# Mutations in an antibody Fv modelled against a YdhG-like protein

The starting design was an antibody Fv that sat with loops from its heavy chain (HC) and light chain (LC) against a YdhG-like domain-containing protein from Furfurilactobacillus siliginis. All structures and binding effects described here were predicted by computation, and none was measured.

Target: MKLADVVTTYIESFDEPVRSRLEAVRALVHQLVPDVTEKIGYQMPAFVDQGRNLIYIGGFKDHLGVFPGVVDDQFAEYRTGKGTLQFKNNVPLPMDVIAQVVKAKHSALLKK

Starting design: VH: QVQLVESGPEMRKPGESLKISCKTSGYTADVPFIAWVRQLPGKGLQWMGIIVVGSSLKRYHPSVQGHVTMSTDSSLTTAYLQWSSLKASDTGIYYCARIEIDFDEEPTGVSWGQGTLVTVSS VL: DIQLTQSPDSLAVSLGERATINCKSSQSLDDYPNVDYTLAWYQHKSGQPPKLLFFWASNRASGVSDRFSGSGSGTDFTLTIDNLQAEDVALYYCQHSLYMTSNFGQGTKLEIK

In silico complex, binder last:
């Protein structure tokens, strides 16, 4: 396996709709944070901005998981754990909400 | 506090099927991982695989790929390890371990079951 | 497949002295820059499940005495137990975890001399 594309390998291991949803979020993160890099951490894709973890994403049986860590209460509708947001497979993926999550986390990292 | 309780000891003959369980209780972190680790007689610890609870992702060590199946129940509180056809060489102690992640904190924890003795002999 | 080889297979150390256990990987764990790896140390006493001592080579797990230390990177990793106590008698294992694979070392038996 080529080392350069472990995130693509992860995403391709899933069936639809999860595969396309993961790829859509991947593309969104790169659009919002052009210098972001990718790795596998905790058995799932992680996006790294300037050496700091921005978010993790993961595929699940009935949802897509987004893991920014602790987030603002404005995202509480999707929050299921301390640092976990869930987006159900059976509803349209709210890309505008996910974009807001990514932007909020990116801004928080810049203030450091 | 997470607790893992494994099913009791099992005795089987070669060629028989078996399903052992690992039930979790107590407070859990964001995304749990269940690993299976065994100790065969006269040998050290062997990692068998990991399942991401609630996900389709499973990873088996090559030495057990195709021989065992890991799964979870619909409530996502019980992990299973099963054989369709046991071998005498499967005799050993089988541990489940829950790896917990906190995306805000660097250190993670591992909770262990008490072990299930599986004896396979004719 | 990345294999871990521990040395020695067994050792006996006097109370109050230092025990040193080495773990060597067949390939550098740093060769996978796009994949986080863990190098963990476990203590395993008869009749008990394994106990995590260190993760990421040198990060001490909760409840582990400061007499224990972990170090190393790449291919060579070390567990050190200072001021050895009777309660430290156990089997000790290193373990790596990468995205695709995980293995334990063969184990090291630690005894009181």
């Amino acid at each position: 396996m080529k080392l350069a594309d472990v995130v693509t390998t992860y995403i391709e291991s899933f069936d639809e709709p999860v595969r396309s949803r993961l790829e859509a979020v991947r593309a969104l993160v790169h659009q919002l944070v052009p210098d972001v890099t990718e790795k596998i951490g905790y058995q799932m894709p992680a996006f790294v901005d300037q050496g700091r973890n921005l978010i993790y994403i993961g595929g699940f049986k009935d949802h897509l998981g987004v893991f920014p860590g602790v987030v603002d209460d404005q995202f509480a509708e999707y929050r299921t754990g301390k640092g976990t947001l869930q987006f159900k497979n059976n509803v349209p993926l709210p890309m505008d909400v996910i974009a807001q999550v990514v932007k909020a986390k990116h801004s928080a990292l810049l203030k450091k | 506090q997470v607790q893992l309780v494994e099913s009791g000891p099992e005795m089987r003959k070669p060629g028989e099927s078996l399903k052992i369980s690992c039930k979790t209780s107590g407070y859990t972190a964001d995304v749990p991982f269940i690993a299976w680790v065994r100790q065969l007689p006269g040998k050290g610890l062997q990692w068998m695989g990991i399942i991401v609870v609630g996900s389709s992702l499973k990873r088996y060590h090559p030495s057990v790929q195709g021989h065992v199946t890991m799964s979870t129940d619909s409530s996502l509180t019980t992990a299973y390890l099963q054989w369709s056809s046991l071998k005498a060489s499967d005799t050993g102690i089988y541990y489940c371990a829950r790896i917990e992640i906190d995306f805000d904190e660097e250190p993670t924890g591992v909770s262990w079951g008490q072990g299930t003795l599986v004896t396979v002999s004719s | 497949d990345i294999q871990l080889t521990q040395s020695p297979d067994s050792l006996a150390v006097s109370l109050g002295e230092r025990a040193t256990i080495n773990c060597k990987s067949s390939q550098s764990l740093d060769d996978y820059p796009n994949v986080d790896y863990t190098l963990a140390w476990y203590q395993h006493k008869s009749g008990q499940p394994p106990k995590l001592l260190f993760f990421w080579a040198s990060n001490r797990a909760s409840g582990v005495s400061d007499r224990f230390s972990g170090s190393g990177s790449g291919t060579d990793f070390t567990l050190t137990i200072d001021n050895l106590q009777a309660e430290d008698v156990a089997l000790y294992y290193c373990q790596h975890s990468l995205y695709m694979t995980s293995n334990f070392g063969q184990g090291t038996k630690l005894e009181i001399k």

Numbering is sequential along each chain rather than by an antibody scheme, and residues without an HC or LC prefix belong to the target.

CDR-H1 and CDR-H3 met an aromatic patch formed by Y42, Y56, F60 and F67, along with the loop around K82. CDR-H2 reached Y10, F14 and the G59–K61 backbone. CDR-L1 lay along L3 and the K39–G41 strand, and CDR-L3 touched Y10 and I40. Each round mutated the baseline, the best design up to that point, and was compared with it.

## Round 1: HC E105Y and LC D31E

HC E105 in CDR-H3 had no stable target contact, and LC D31 in CDR-L1 only grazed L3. The double mutant ranked better and became the baseline. Neither new residue held a contact, but HC V31 reached M44, and Q43 traded its hydrogen bond with HC R59 for bonds to the CDR-L3 backbone. The benefit was probably indirect and could not be assigned to either mutation.

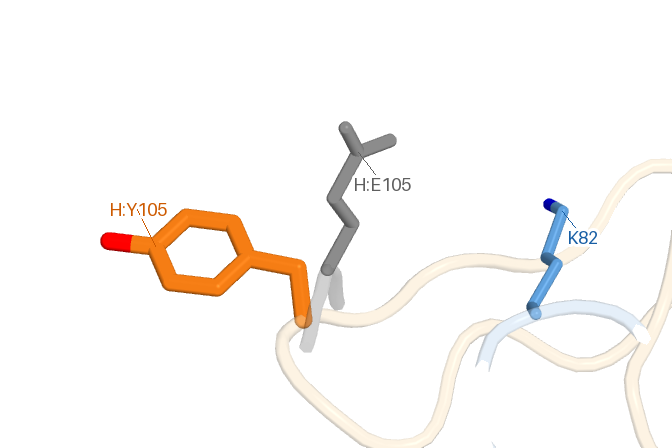
HC E105Y beside K82, with the old side chain gray, the new one orange and the target blue. Only one of the repeated predictions is pictured each time, with dashes for its possible hydrogen bonds; the text follows the consensus of the predictions, so the two can differ.

## Round 2: HC I101V and LC N34G

HC I101 in CDR-H3 rested against Y42, while LC N34 in CDR-L1 shared a backbone hydrogen bond with I40. With both shortened, the modelled interaction became far weaker, and the pair was dropped. Both contacts survived, but LC Y32 left L3. Glycine may have loosened CDR-L1, although the smaller valine could also have contributed.

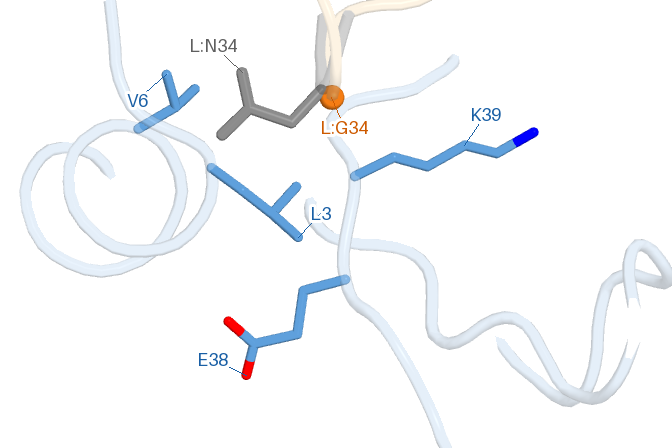
LC N34G with L3, V6, E38 and K39.

## Round 3: LC P33E

LC P33 in CDR-L1 made no lasting contact. Glutamate came out ahead in the prediction and was carried forward. It formed a salt bridge with K2 and a backbone hydrogen bond with M1, while LC Y32 and LC N34 gained packing at the target's N-terminus. The likely advantages were a complementary charge and a backbone freed from the proline ring.

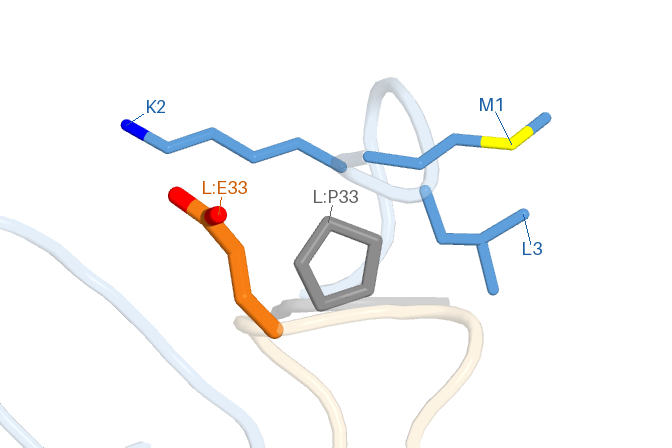
LC P33E with M1, K2 and L3.

## Round 4: HC L57I

In the baseline, HC L57 in CDR-H2 leaned on Y10. Its isomer ranked better and was retained. Isoleucine touched both Y10 and F14, suggesting that branching nearer the backbone suited this aromatic surface. Q43 also changed partners, meeting HC V52, regaining HC R59 and shifting its CDR-L3 hydrogen bonding to the LC Y99 backbone.

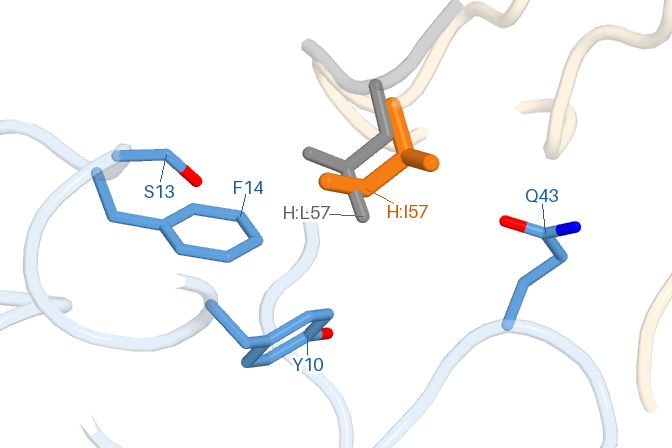
HC L57I with Y10, S13, F14 and Q43.

## Round 5: HC F103L and LC Y99L

HC F103 in CDR-H3 nestled among Y42, M44, Y56, F67 and P68, and LC Y99 in CDR-L3 contacted I40 and Q43. The two leucines came out far behind in the prediction and were discarded. HC L103 merely brushed P68 and K82, and LC L99 brushed L3. Losing the phenyl ring from the aromatic patch was a plausible cause, though it was not tested alone.

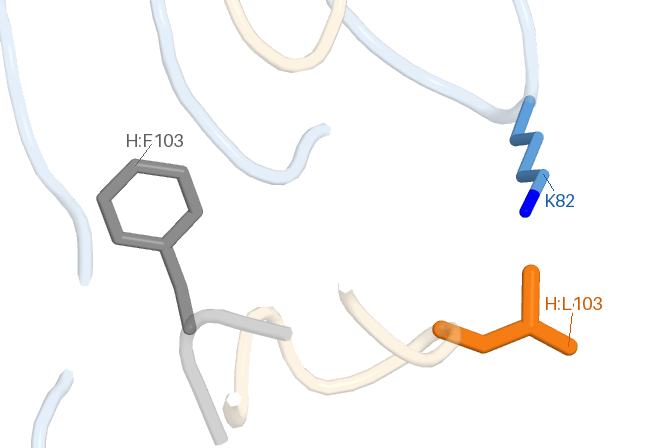
HC F103L near K82, with the old binder laid onto the new pose.

## Round 6: LC E33K and LC Y99L

LC E33 engaged M1 and K2, and LC Y99 lay against I40. This pair ranked worse, leaving the baseline unchanged. The pose shifted: LC K33 only skimmed K39, LC L99 held no contact, and HC F103 left Y42 and Y56. Repulsion between the new lysine and K2 would fit round 3, but the leucine may have shared responsibility.

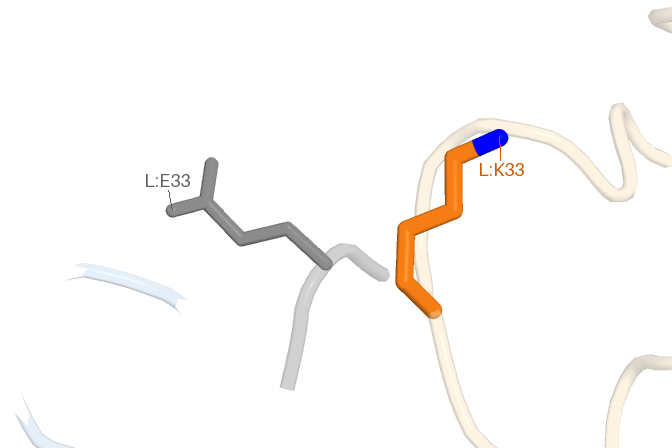
LC E33K, with the old binder superimposed on the new pose.

## Round 7: HC D30L and HC I50R

HC D30 in CDR-H1 hydrogen-bonded to T84 and the backbone of K82 and G83, whereas HC I50 in CDR-H2 scarcely reached Q43. The modelled interaction grew far weaker, and neither mutation was kept. HC R50 packed against Q43, and HC L30 settled on Y42, M44, Y56 and F67, with HC F103 moving toward K82 and G83. Leucine cannot reproduce the carboxylate's hydrogen bonds and may have competed for the aromatic patch, although the bulky arginine could also have driven the rearrangement.

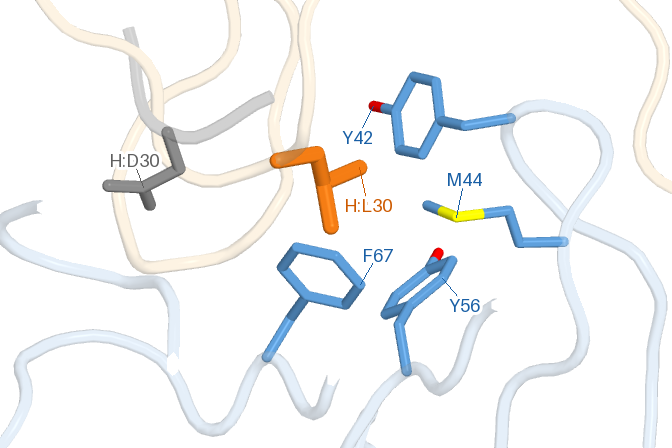
HC D30L with Y42, M44, Y56 and F67, the old binder overlaid on the new pose.

## Round 8: HC S56P

HC S56 in CDR-H2 made marginal contact with F14. Proline ranked about the same and was not adopted. Its ring packed against F14, but this apparently brought no net benefit.

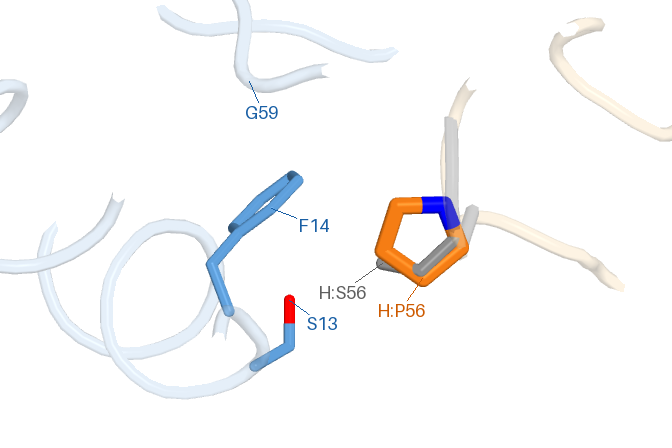
HC S56P with S13, F14 and G59.

## Round 9: LC Y99G

LC Y99 rested on I40 and bonded to Q43 through its backbone. Glycine came out about level in the prediction, so tyrosine stayed. The backbone bond persisted, LC V35 reached I40 and LC L98 reached Y42, while LC Y32 lost the N-terminus. The ring seemed dispensable, perhaps because other residues compensated. Both earlier designs with leucine here had lacked that backbone bond.

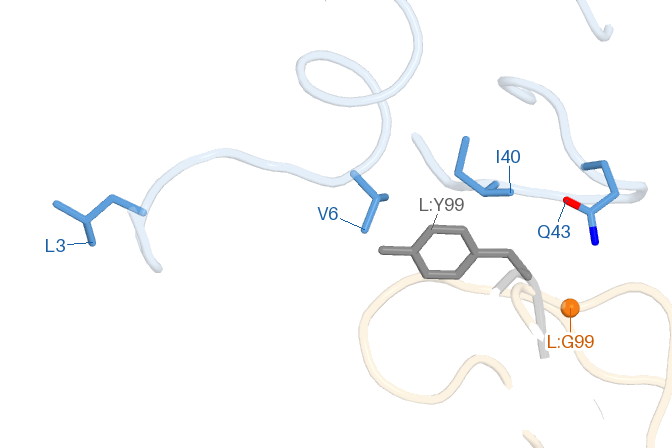
LC Y99G with L3, V6, I40 and Q43.

## Round 10: HC S55R and HC D104S

HC S55 in CDR-H2 hydrogen-bonded to the G59 backbone and touched F60, and HC D104 in CDR-H3 lay on P68. The variant ranked far worse and was set aside. No reliable pose emerged, so contacts could not explain the result. Arginine may have been too large for the serine's site, but removing the aspartate could also have mattered.

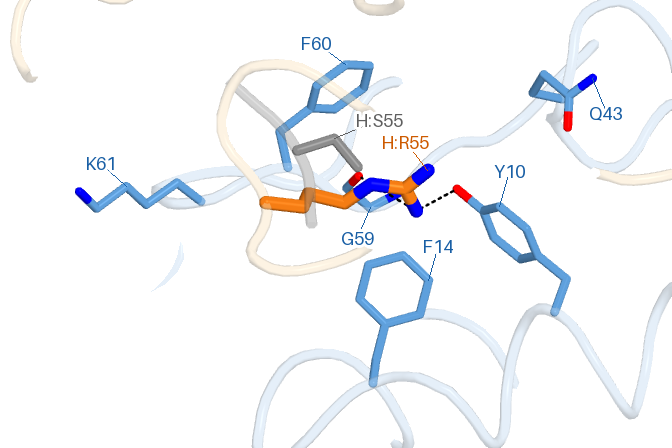
HC S55R with Y10, F14, Q43, G59, F60 and K61.

## Round 11: LC E31N

LC E31 only grazed M1. With the neutral amide, the modelled interaction got weaker, and glutamate remained. Asparagine found no steady partner, and neighbouring LC Y32 lost M1, K2 and L3. A negative charge here may have helped position CDR-L1 near the positively charged N-terminus.

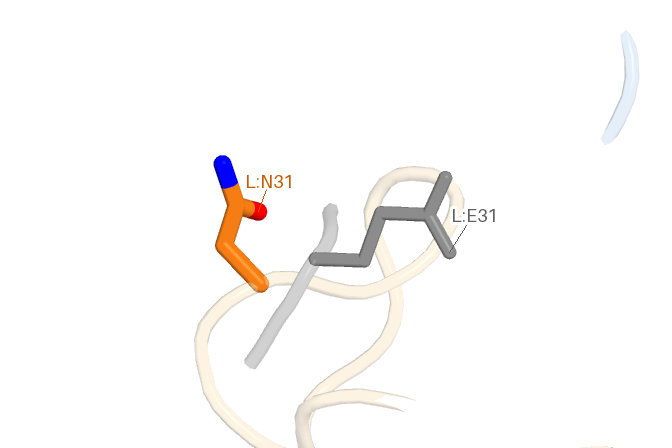
LC E31N, with the old binder laid onto the new pose.

## Round 12: LC E31S and LC N34G

LC E31 brushed M1, while LC N34 by now touched K2, L3 and K39 and hydrogen-bonded to the backbones of L3 and I40. The pair fell far behind in the prediction and was rejected. Serine made no stable contact, glycine kept only the I40 bond, and LC Y32 and LC E33 lost N-terminal contacts. Together with round 2, this suggested that the asparagine organised the loop, although LC N34G was never tried alone.

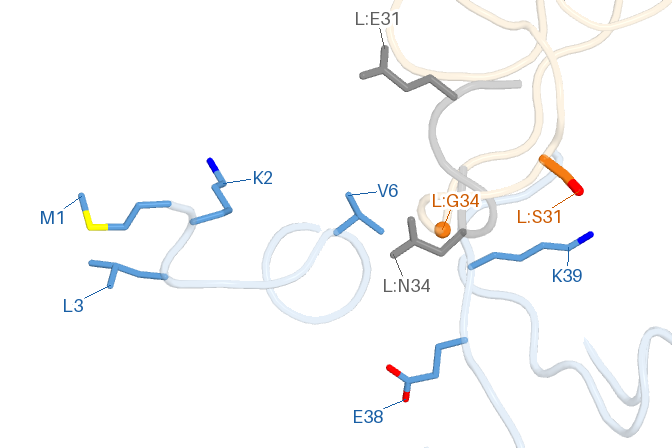
LC E31S and LC N34G with M1, K2, L3, V6, E38 and K39.

## Round 13: HC S55P

HC S55, bonded to G59 and packed against F60, was this time replaced alone. Proline ranked far worse, and serine was kept. The new residue just skimmed K61, while HC V31 lost F60 and HC F103 lost Y42. Consistent with round 10, the site appeared to need a small hydrogen-bonding residue, and proline may also have distorted the loop.

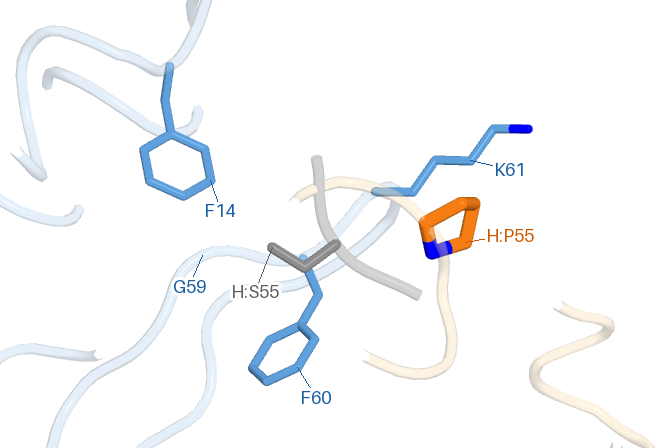
HC S55P with F14, G59, F60 and K61.

## Round 14: HC E106R

HC E106 in CDR-H3 lay at the edge of Y42. Reversing its charge weakened the modelled interaction, and the baseline stood. Arginine likewise only grazed Y42, but CDR-H1 rearranged, with HC V31 losing F60 and F67 and HC F33 losing Q43. The local contacts did not explain this, so the effect was probably indirect.

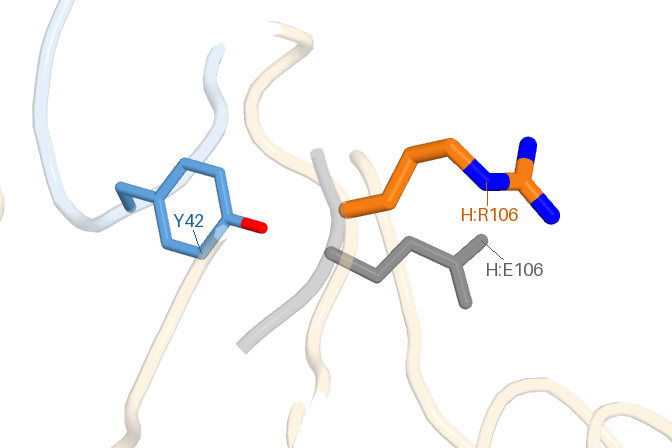
HC E106R with Y42.

## The design carrying HC L57I, HC E105Y, LC D31E and LC P33E

The best design overall was the one from round 4. It ranked far better than the start, and its interface was predicted with confidence.

Final design: VH: QVQLVESGPEMRKPGESLKISCKTSGYTADVPFIAWVRQLPGKGLQWMGIIVVGSSIKRYHPSVQGHVTMSTDSSLTTAYLQWSSLKASDTGIYYCARIEIDFDYEPTGVSWGQGTLVTVSS VL: DIQLTQSPDSLAVSLGERATINCKSSQSLDEYENVDYTLAWYQHKSGQPPKLLFFWASNRASGVSDRFSGSGSGTDFTLTIDNLQAEDVALYYCQHSLYMTSNFGQGTKLEIK

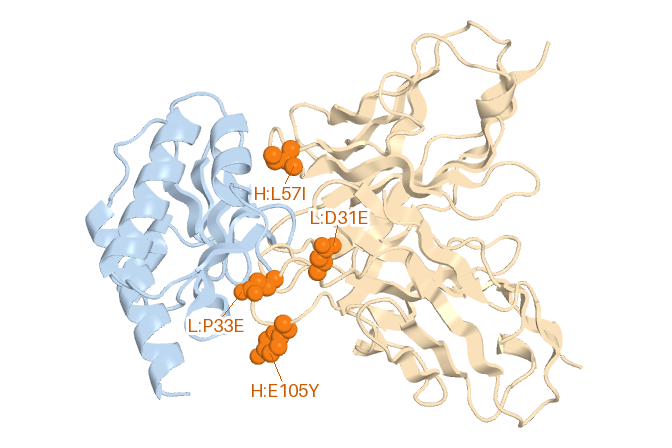
The final complex, with the target pale blue, the binder pale orange and side chains that differ from the start as orange spheres.

The predictions favored a hydrophobic centre surrounded by polar anchors. At the centre, they preferred an aromatic ring at HC 103 against Y42, M44, Y56 and F67, and beside it isoleucine over leucine at HC 57 against Y10 and F14. The anchors were a small hydroxyl at HC 55 for the G59 backbone, a carboxylate at HC 30 for the K82–T84 loop, and acidic residues at LC 31 and LC 33 with asparagine at LC 34 for the N-terminus. The evidence for HC 30, HC 103 and LC 34 came only from paired mutations.

Proline at HC 56 and glycine at LC 99 were tolerated without gain. The predictions disfavored proline at HC 55, asparagine at LC 31 and arginine at HC 106. They also went against combinations that put arginine at HC 55, lysine at LC 33, glycine at LC 34, or leucine at HC 30, HC 103 or LC 99.